A phenylalanine on one of the target's strands sits in the midst of this binding site, with leucines and methionines nearby and charged loops around them. The target is a DUF4176 domain-containing protein from Bacillota, and the binder is a 112-residue nanobody. Every complex described here is a computer model, and every binding outcome is a prediction drawn from such models.

Target sequence: MAKQLLPNGSVVTLKGATKKLMTIGIEVEMEGDEKTYDYIAIPYPEGYIDSETMFLFMQEDIENVSFVGFVDAEMQVFRTALEETDENDAEKESDS

Starting nanobody: EVQLVESGGGLVQAGGSLRLSCVASGIRFETVSLAWYRQPPGNERDWVATIGLQKVRYADSVKGRFTVSRDNAKNTLYLQMNSLEPEDTATYYCWDFLLEIWGQGTLVTVSS

Computed backbone of the complex, before any changes:
């Protein structure tokens, strides 16, 4: 389970790719897709182009981190909430 | 090694159908800005369709006739071309914004 996800505003490069991305969301579910993705990101340096030019990926897809986004007490509370959700989902799947 | 591989081109009669594939190999994330372009003989490369995060956008000239779909298990994107016209004759390319590369192209010839 991913529990140390990068904060929003982080700039990364994915394995096999050259284009930089800036993260704008964490633990994203998309309609019509059964997966929960660790991140949604927009292109760097362009930023938001339109709602269809965004990228979904997992923590393990990241090759380099060029910049770690802003972290404060609010971010830490958000991380704690995410960890609780992940623990609940894992308990449901291992239901025995 | 990261590559885009197109396939499925060929000769087809007007009114017929053809299905193109684009596979991104050597990468384990979903590519959501894959675009199809085509280059008619003697002309510039034209935009055909773009696979967005949730919706596909189409050029007006192909809307209603072409459909994009994907197979997440195979990291493969498809271009289903129906009701083909001679004007659809072109080399079809896929391009990925994230990889910043083109495939080598696959030739589609629509005969009257």
């Amino acid at each position: 389970m991913a529990k140390q996800l990068l904060p929003n505003g982080s700039v990364v490069t994915l394995k096999g790719a050259t284009k930089k991305l800036m993260t704008i969301g964490i633990e994203v579910e998309m309609e019509g897709d059964e997966k929960t993705y660790d991140y949604i990101a927009i292109p760097y340096p362009e930023g938001y182009i339109d709602s269809e030019t965004m990228f979904l990926f997992m923590q393990e897809d990241i090759e380099n981190v060029s910049f770690v986004g802003f972290v404060d007490a609010e971010m830490q509370v958000f991380r704690t909430a995410l960890e609780e959700t992940d623990e609940n989902d894992a308990e449901k799947e291992s239901d025995s | 090694e990261v590559q885009l591989v197109e396939s499925g081109g060929g000769l087809v009669q007007a009114g017929g159908s053809l299905r193109l594939s684009c596979v991104a190999s050597g990468i384990r994330f979903e590519t959501v800005s894959l675009a199809w372009y085509r280059q008619p003989p003697g002309n510039e490369r034209d935009w055909v369709a773009t696979i967005g995060l949730q919706k596909v956008r189409y050029a007006d000239s192909v809307k209603g006739r072409f459909t994009v779909s994907r197979d997440n298990a195979k990291n493969t994107l498809y271009l289903q071309m129906n009701s083909l016209e001679p004007e659809d004759t072109a080399t079809y390319y896929c391009w990925d914004f994230l990889l910043e590369i083109w495939g080598q192209g696959t030739l589609v010839t629509v005969s009257s």

Numbering runs sequentially along each chain and follows no antibody scheme. Target residues are always marked as such, and all others are the binder's. Each variant is made from, and compared with, the current lead, which at first is the starting nanobody.

Problem: In CDR1, R28 grazes target D61 and S33 rests on target F55. In CDR3, L98 lies against target K19, L21 and F55. Do R28T, S33T and L98F together leave binding unchanged?

Solution: No, predicted binding drops sharply, and the model cannot place the variant reliably. Larger side chains at 33 and 98 may crowd target F55, but no single substitution can be blamed.

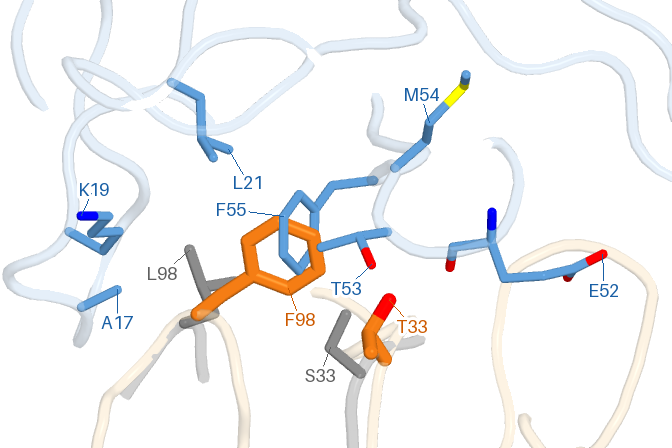
L98F and S33T, overlaid on the earlier pose near target K19, L21 and F55, with old side chains gray, new ones orange and target residues blue. Throughout, dashed lines are the polar contacts of just the one model drawn; the discussion ignores those that don't recur across predictions.

Problem: L98 meets target L21, F55 and K19. With L98K alone, would the binder hold the target more firmly?

Solution: No, far less firmly, by prediction, and no dependable pose emerges. Lysine probably brings a charge into a greasy spot, next to the like charge of target K19.

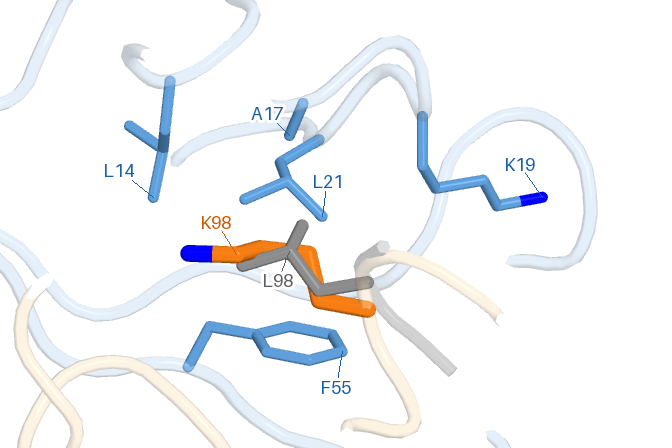
L98K with target K19, L21 and F55.

Problem: F97, in CDR3, touches target K19, P43 and F55. Would F97W disrupt binding?

Solution: No, modelled binding looks undisturbed, and the lead stays. Tryptophan keeps target P43 and F55, leaves target K19 and reaches target I49 and T53. There seems to be room for a larger ring, but no net reward.

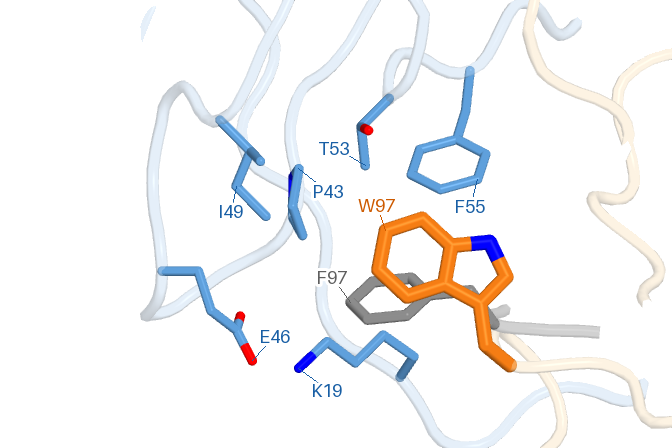
F97W with target K19, P43, I49, T53 and F55.

Problem: L53, in CDR2, nestles among target M30, E52, M54 and L56, and its backbone hydrogen-bonds to target E52. Does the L53R variant lose affinity?

Solution: Yes, predicted affinity is lost, and the pose becomes uncertain. Despite the acid nearby, a long, charged arginine probably suits the methionines and leucine poorly.

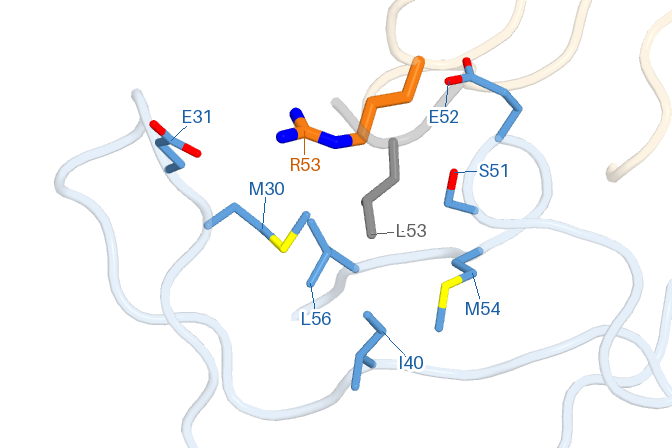
L53R with target M30, E52, M54 and L56.

Problem: F97 spans target K19, P43 and F55. Give a verdict on F97I: tighter, looser or the same?

Solution: About the same in the prediction, so F97 remains. Isoleucine touches only target F55, while E100 gains a salt bridge to target K19 that may offset the lost packing. A ring appears optional here.

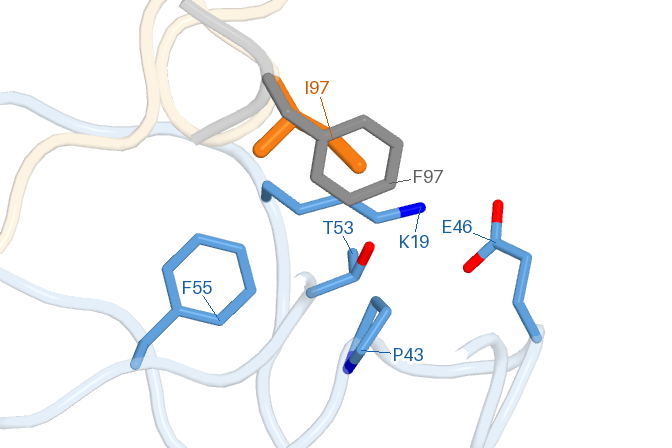
F97I with target K19, P43 and F55.

Problem: E30 lies against target Y37, L53 occupies the methionine patch, and E100 hydrogen-bonds to target T18 and touches target K19. Do E30F, L53Y and E100W leave binding unchanged?

Solution: No, computed binding goes down, with no trustworthy pose. The aromatics may be too bulky, and tryptophan gives up an acid beside target K19, but these effects cannot be separated.

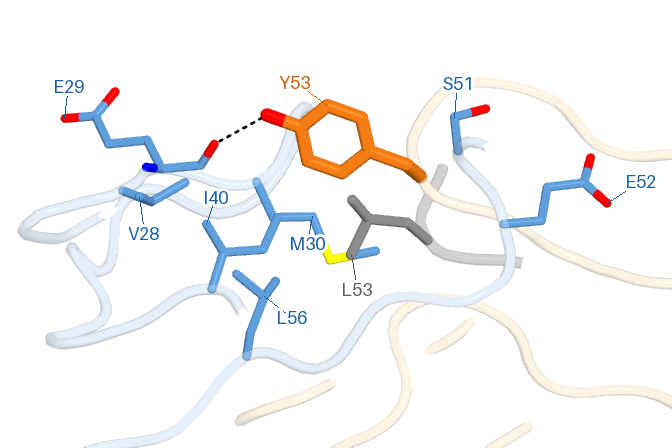
L53Y with target M30, I40, E52 and L56.

Problem: The side chain of L53 touches target M30, E52, M54 and L56. Would L53D give a firmer hold?

Solution: No, the predicted hold is much weaker, and the binder finds no settled position. Aspartate likely gives up hydrophobic packing while also repelling target E52.

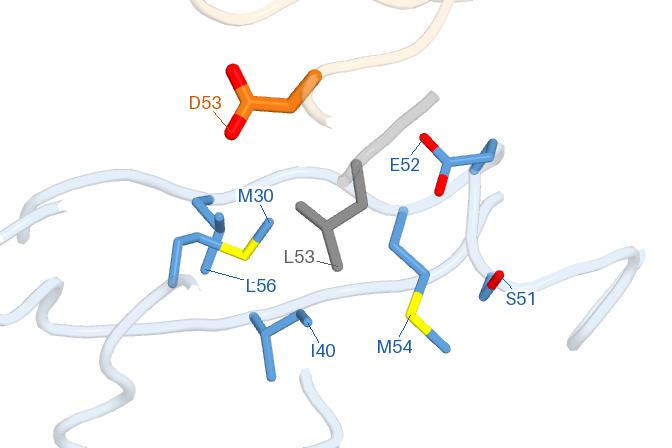
L53D with target M30, E52, M54 and L56.

Problem: G52 brushes target E52, F97 contacts target K19, P43 and F55, and L99 leans on target A17. Would G52E, F97Y and L99K disrupt binding?

Solution: Yes, modelled binding is badly disrupted and the pose is unresolved. A new acid beside target E52 is one suspect, though this variant does not isolate it.

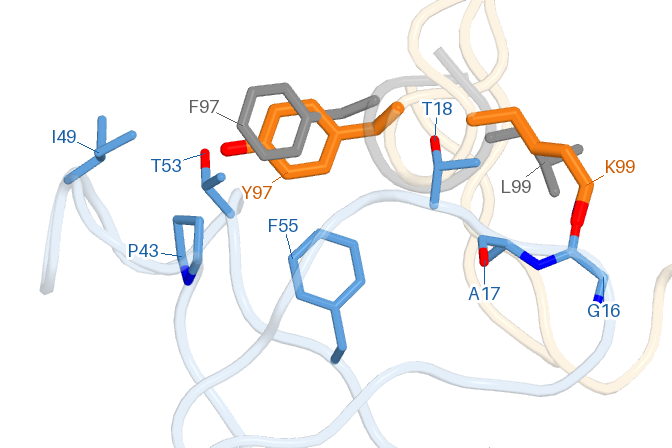
F97Y and L99K with target A17, T18, P43 and F55.

Problem: K55, in CDR2, lies along target E52 and hydrogen-bonds to it through the backbone. Does the K55R variant lose affinity?

Solution: No, predicted affinity is preserved, and the lead is unchanged. Arginine keeps those contacts and adds a salt bridge to target E52, while L53 slips off target M54. The gain and loss may cancel.

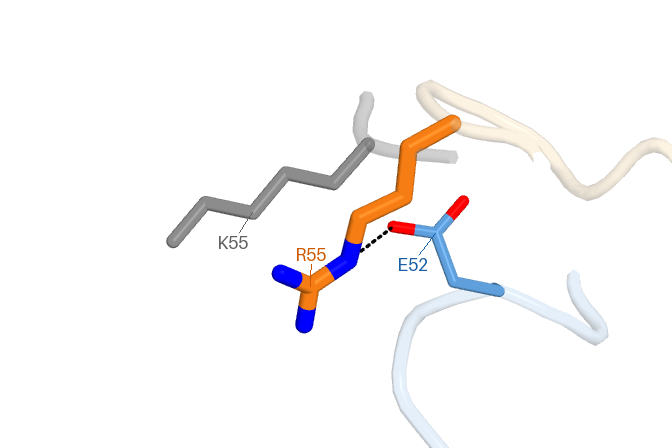
K55R with target E52.

Problem: I27 skims target K15, L53 sits in the methionine patch, and L99 touches target A17. What is the verdict on I27R, L53N and L99Q: tighter, looser or the same?

Solution: Predicted to be about the same, so none is kept. R27 makes no lasting contact. N53 loses the packing but retains a backbone hydrogen bond to target E52 and bonds to the backbone of target M54. Q99 stays on target A17, bonds to the backbone of target G16, and uses its own backbone to bond to target T18. Hydrogen bonds may compensate for the lost packing, so a neutral polar residue at 53 is tolerable, at least in this company.

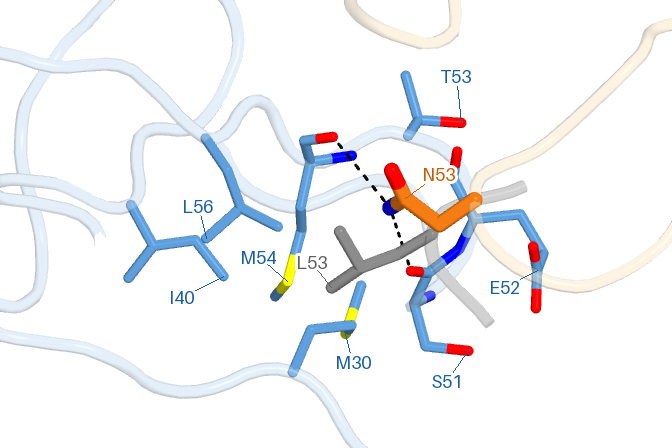
L53N with target M30, E52, M54 and L56.

Problem: T31, in CDR1, has no consistent contact with the target. Does T31F leave binding unchanged?

Solution: No, predicted binding goes up, and this variant becomes the current lead. F31 settles against target L14 and D61, and I27 now touches target G16. The ring probably covers surface that threonine is too short to reach.

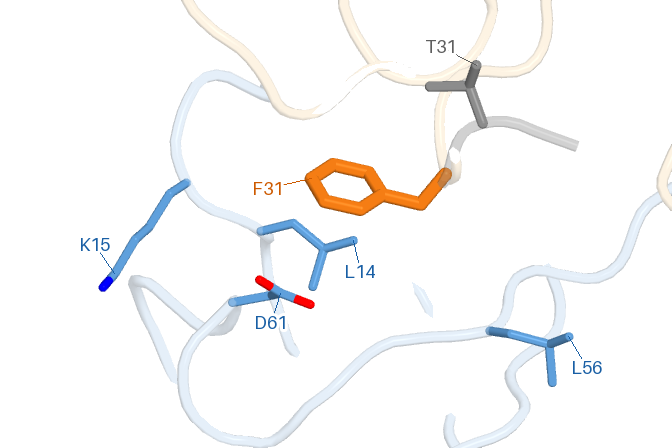
T31F with target L14, K15, L56 and D61.

Problem: G52, in CDR2, makes only glancing contact with target E52. With G52K, would the binder hold on more firmly?

Solution: No, the computed hold is far weaker, with no reliable pose. Since variants carrying either charge here fare badly, the likelier issue is a lack of space, or a backbone shape that needs glycine.

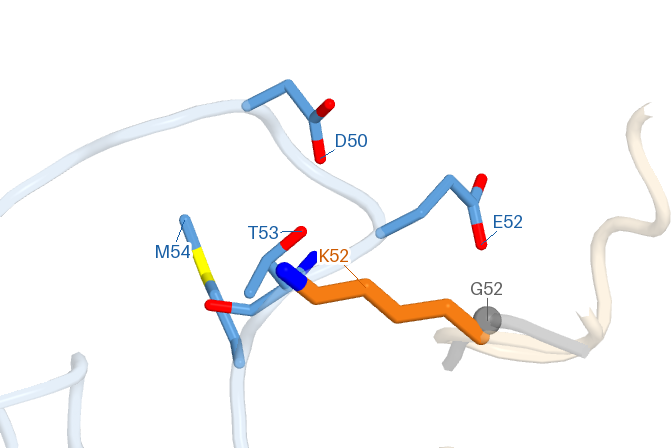
G52K, overlaid on the earlier pose, with target D50, E52, T53 and M54.

Problem: F31 touches target L14 and D61, L53 fills the methionine patch, and L99 rests on target A17 with its backbone bonded to target T18. Would F31M, L53T and L99I disrupt binding?

Solution: Yes, severely in the prediction, and the model cannot settle on a complex. Losing the ring at 31 or shortening the side chain at 53 could loosen the packing, but the cause is not isolated.

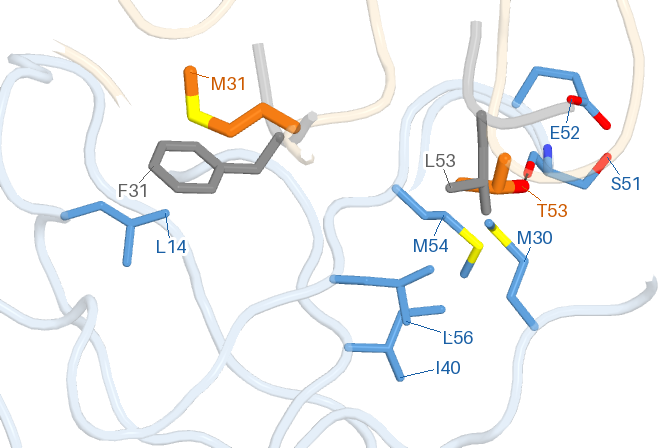
L53T and F31M with target L14, M30, M54 and L56.

Problem: L99 meets target A17 with its side chain and target T18 with its backbone. Does the L99A variant lose affinity?

Solution: No, it gains predicted affinity and becomes the current lead. A99 gives up target A17 but keeps the backbone bond, and E100 gains a hydrogen bond to the backbone of target K19. A smaller side chain may let CDR3 lie closer to this loop.

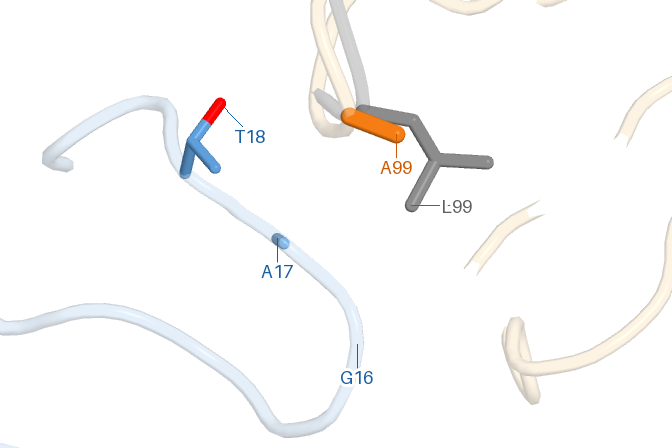
L99A with target G16, A17 and T18.

Problem: In the current lead, F31 only grazes target L56, G52 brushes target E52, and L53 keeps its patch. Give a verdict on F31K, G52S and L53M: tighter, looser or the same?

Solution: Much looser, as modelled, and without a credible pose. Every variant that replaces G52 has done poorly, which casts suspicion on serine, though the other substitutions may contribute.

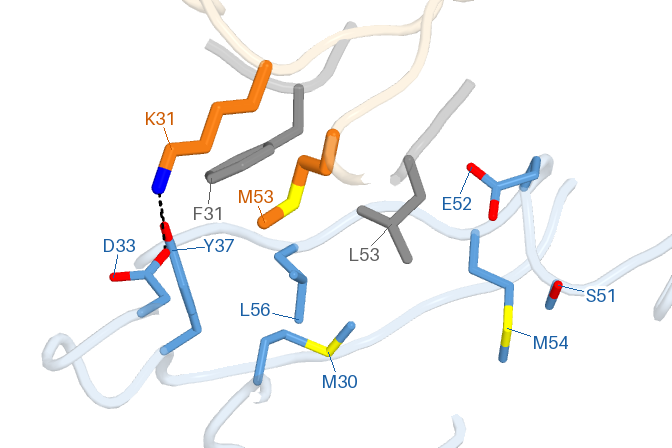
L53M and F31K with target M30, Y37, M54 and L56.

Problem: L98 presses on target K19, L21 and F55, and now pairs backbone to backbone with target T18 and K19. Does L98A leave binding unchanged?

Solution: No, predicted binding falls steeply and the pose is undetermined. Alanine could still make the backbone bonds, so the missing hydrophobic bulk is the likely cause. The trimming that helps at 99 is costly one residue away.

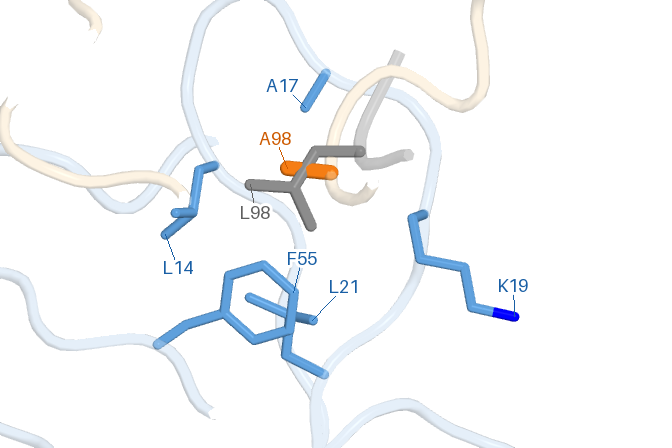
L98A with target K19, L21 and F55.

Problem: F31 lightly touches target L56. Q54 lies on target M30, with a backbone hydrogen bond to target E52, and F97 contacts target K19, P43 and F55. Would F31L, Q54T and F97Y give a firmer hold?

Solution: Yes, the predicted hold is firmer, and all three enter the current lead. L31 reaches target L14 and D61. T54 leaves target M30 but adds a side-chain hydrogen bond to target E52, and Y97 keeps the contacts of phenylalanine. The new bond and the packing at 31 are plausible contributors, though neither is tested alone.

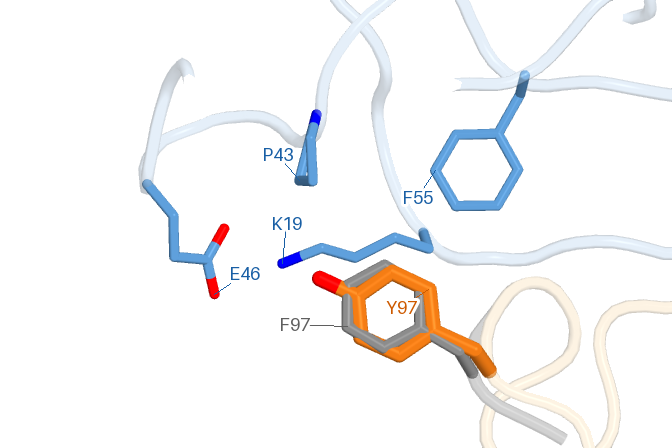
F97Y with target K19, P43, E46 and F55.

Problem: In CDR1, F29 and V32 have no stable target contact in the current lead, while L31 touches target L14 and D61. Would F29I, L31F and V32N disrupt binding?

Solution: No, they enhance predicted binding and are all kept. I29 stays clear of the target, N32 just brushes target F55, and F31 now lies against target Y37 and L56. I27 also gains contact with target A17. The loop may have reseated itself, but the contacts do not show which substitution matters.

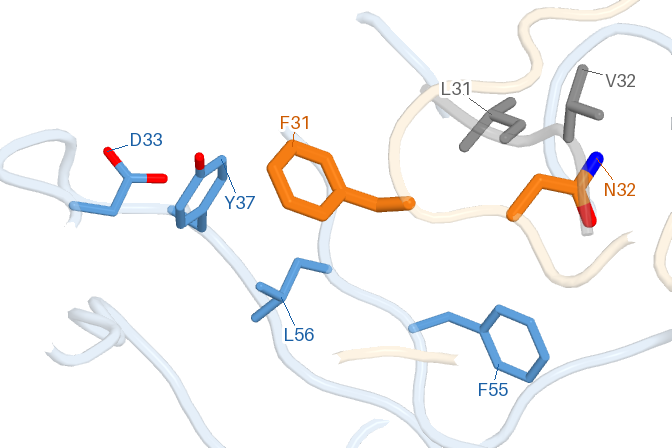
L31F and V32N with target Y37, F55 and L56, the old binder superimposed on the new pose.

This last lead is the best design overall. It carries F29I, T31F, V32N, Q54T, F97Y and L99A, its modelled interface is confident, and it is predicted to bind far better than the start.

Final nanobody: EVQLVESGGGLVQAGGSLRLSCVASGIRIEFNSLAWYRQPPGNERDWVATIGLTKVRYADSVKGRFTVSRDNAKNTLYLQMNSLEPEDTATYYCWDYLAEIWGQGTLVTVSS

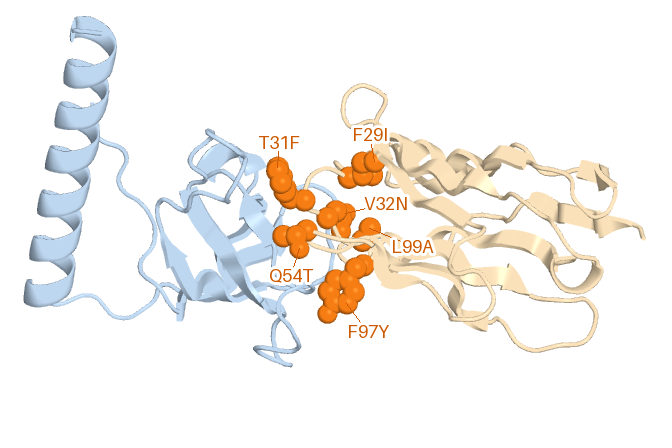
The final complex, with the target pale blue, the binder pale orange and side chains that differ from the start as orange spheres.

The predictions favor a binder that gathers S33, a sizable hydrophobic or aromatic residue at 97, and leucine at 98 around target F55. Position 98 is demanding, and both shrinking it and charging it should be avoided. Beside it, they favor a small residue at 99 and glutamate at 100, which bond along with the backbone of 98 to target T18 and K19.

In CDR2, they favor glycine at 52 and leucine at 53, against target M30, M54 and L56. Asparagine at 53 is tolerated in one combination, but either charge does poorly. The charged and polar partners belong just beyond, where T54 and K55 bond to target E52 and R57 pairs with target D50.

In CDR1, they favor phenylalanine or leucine at 31, within reach of target L14 or of target Y37 and L56, and in the final model R28 forms a salt bridge with target D61. Extra bulk at 97 or an extra salt bridge at 55 brings no predicted gain.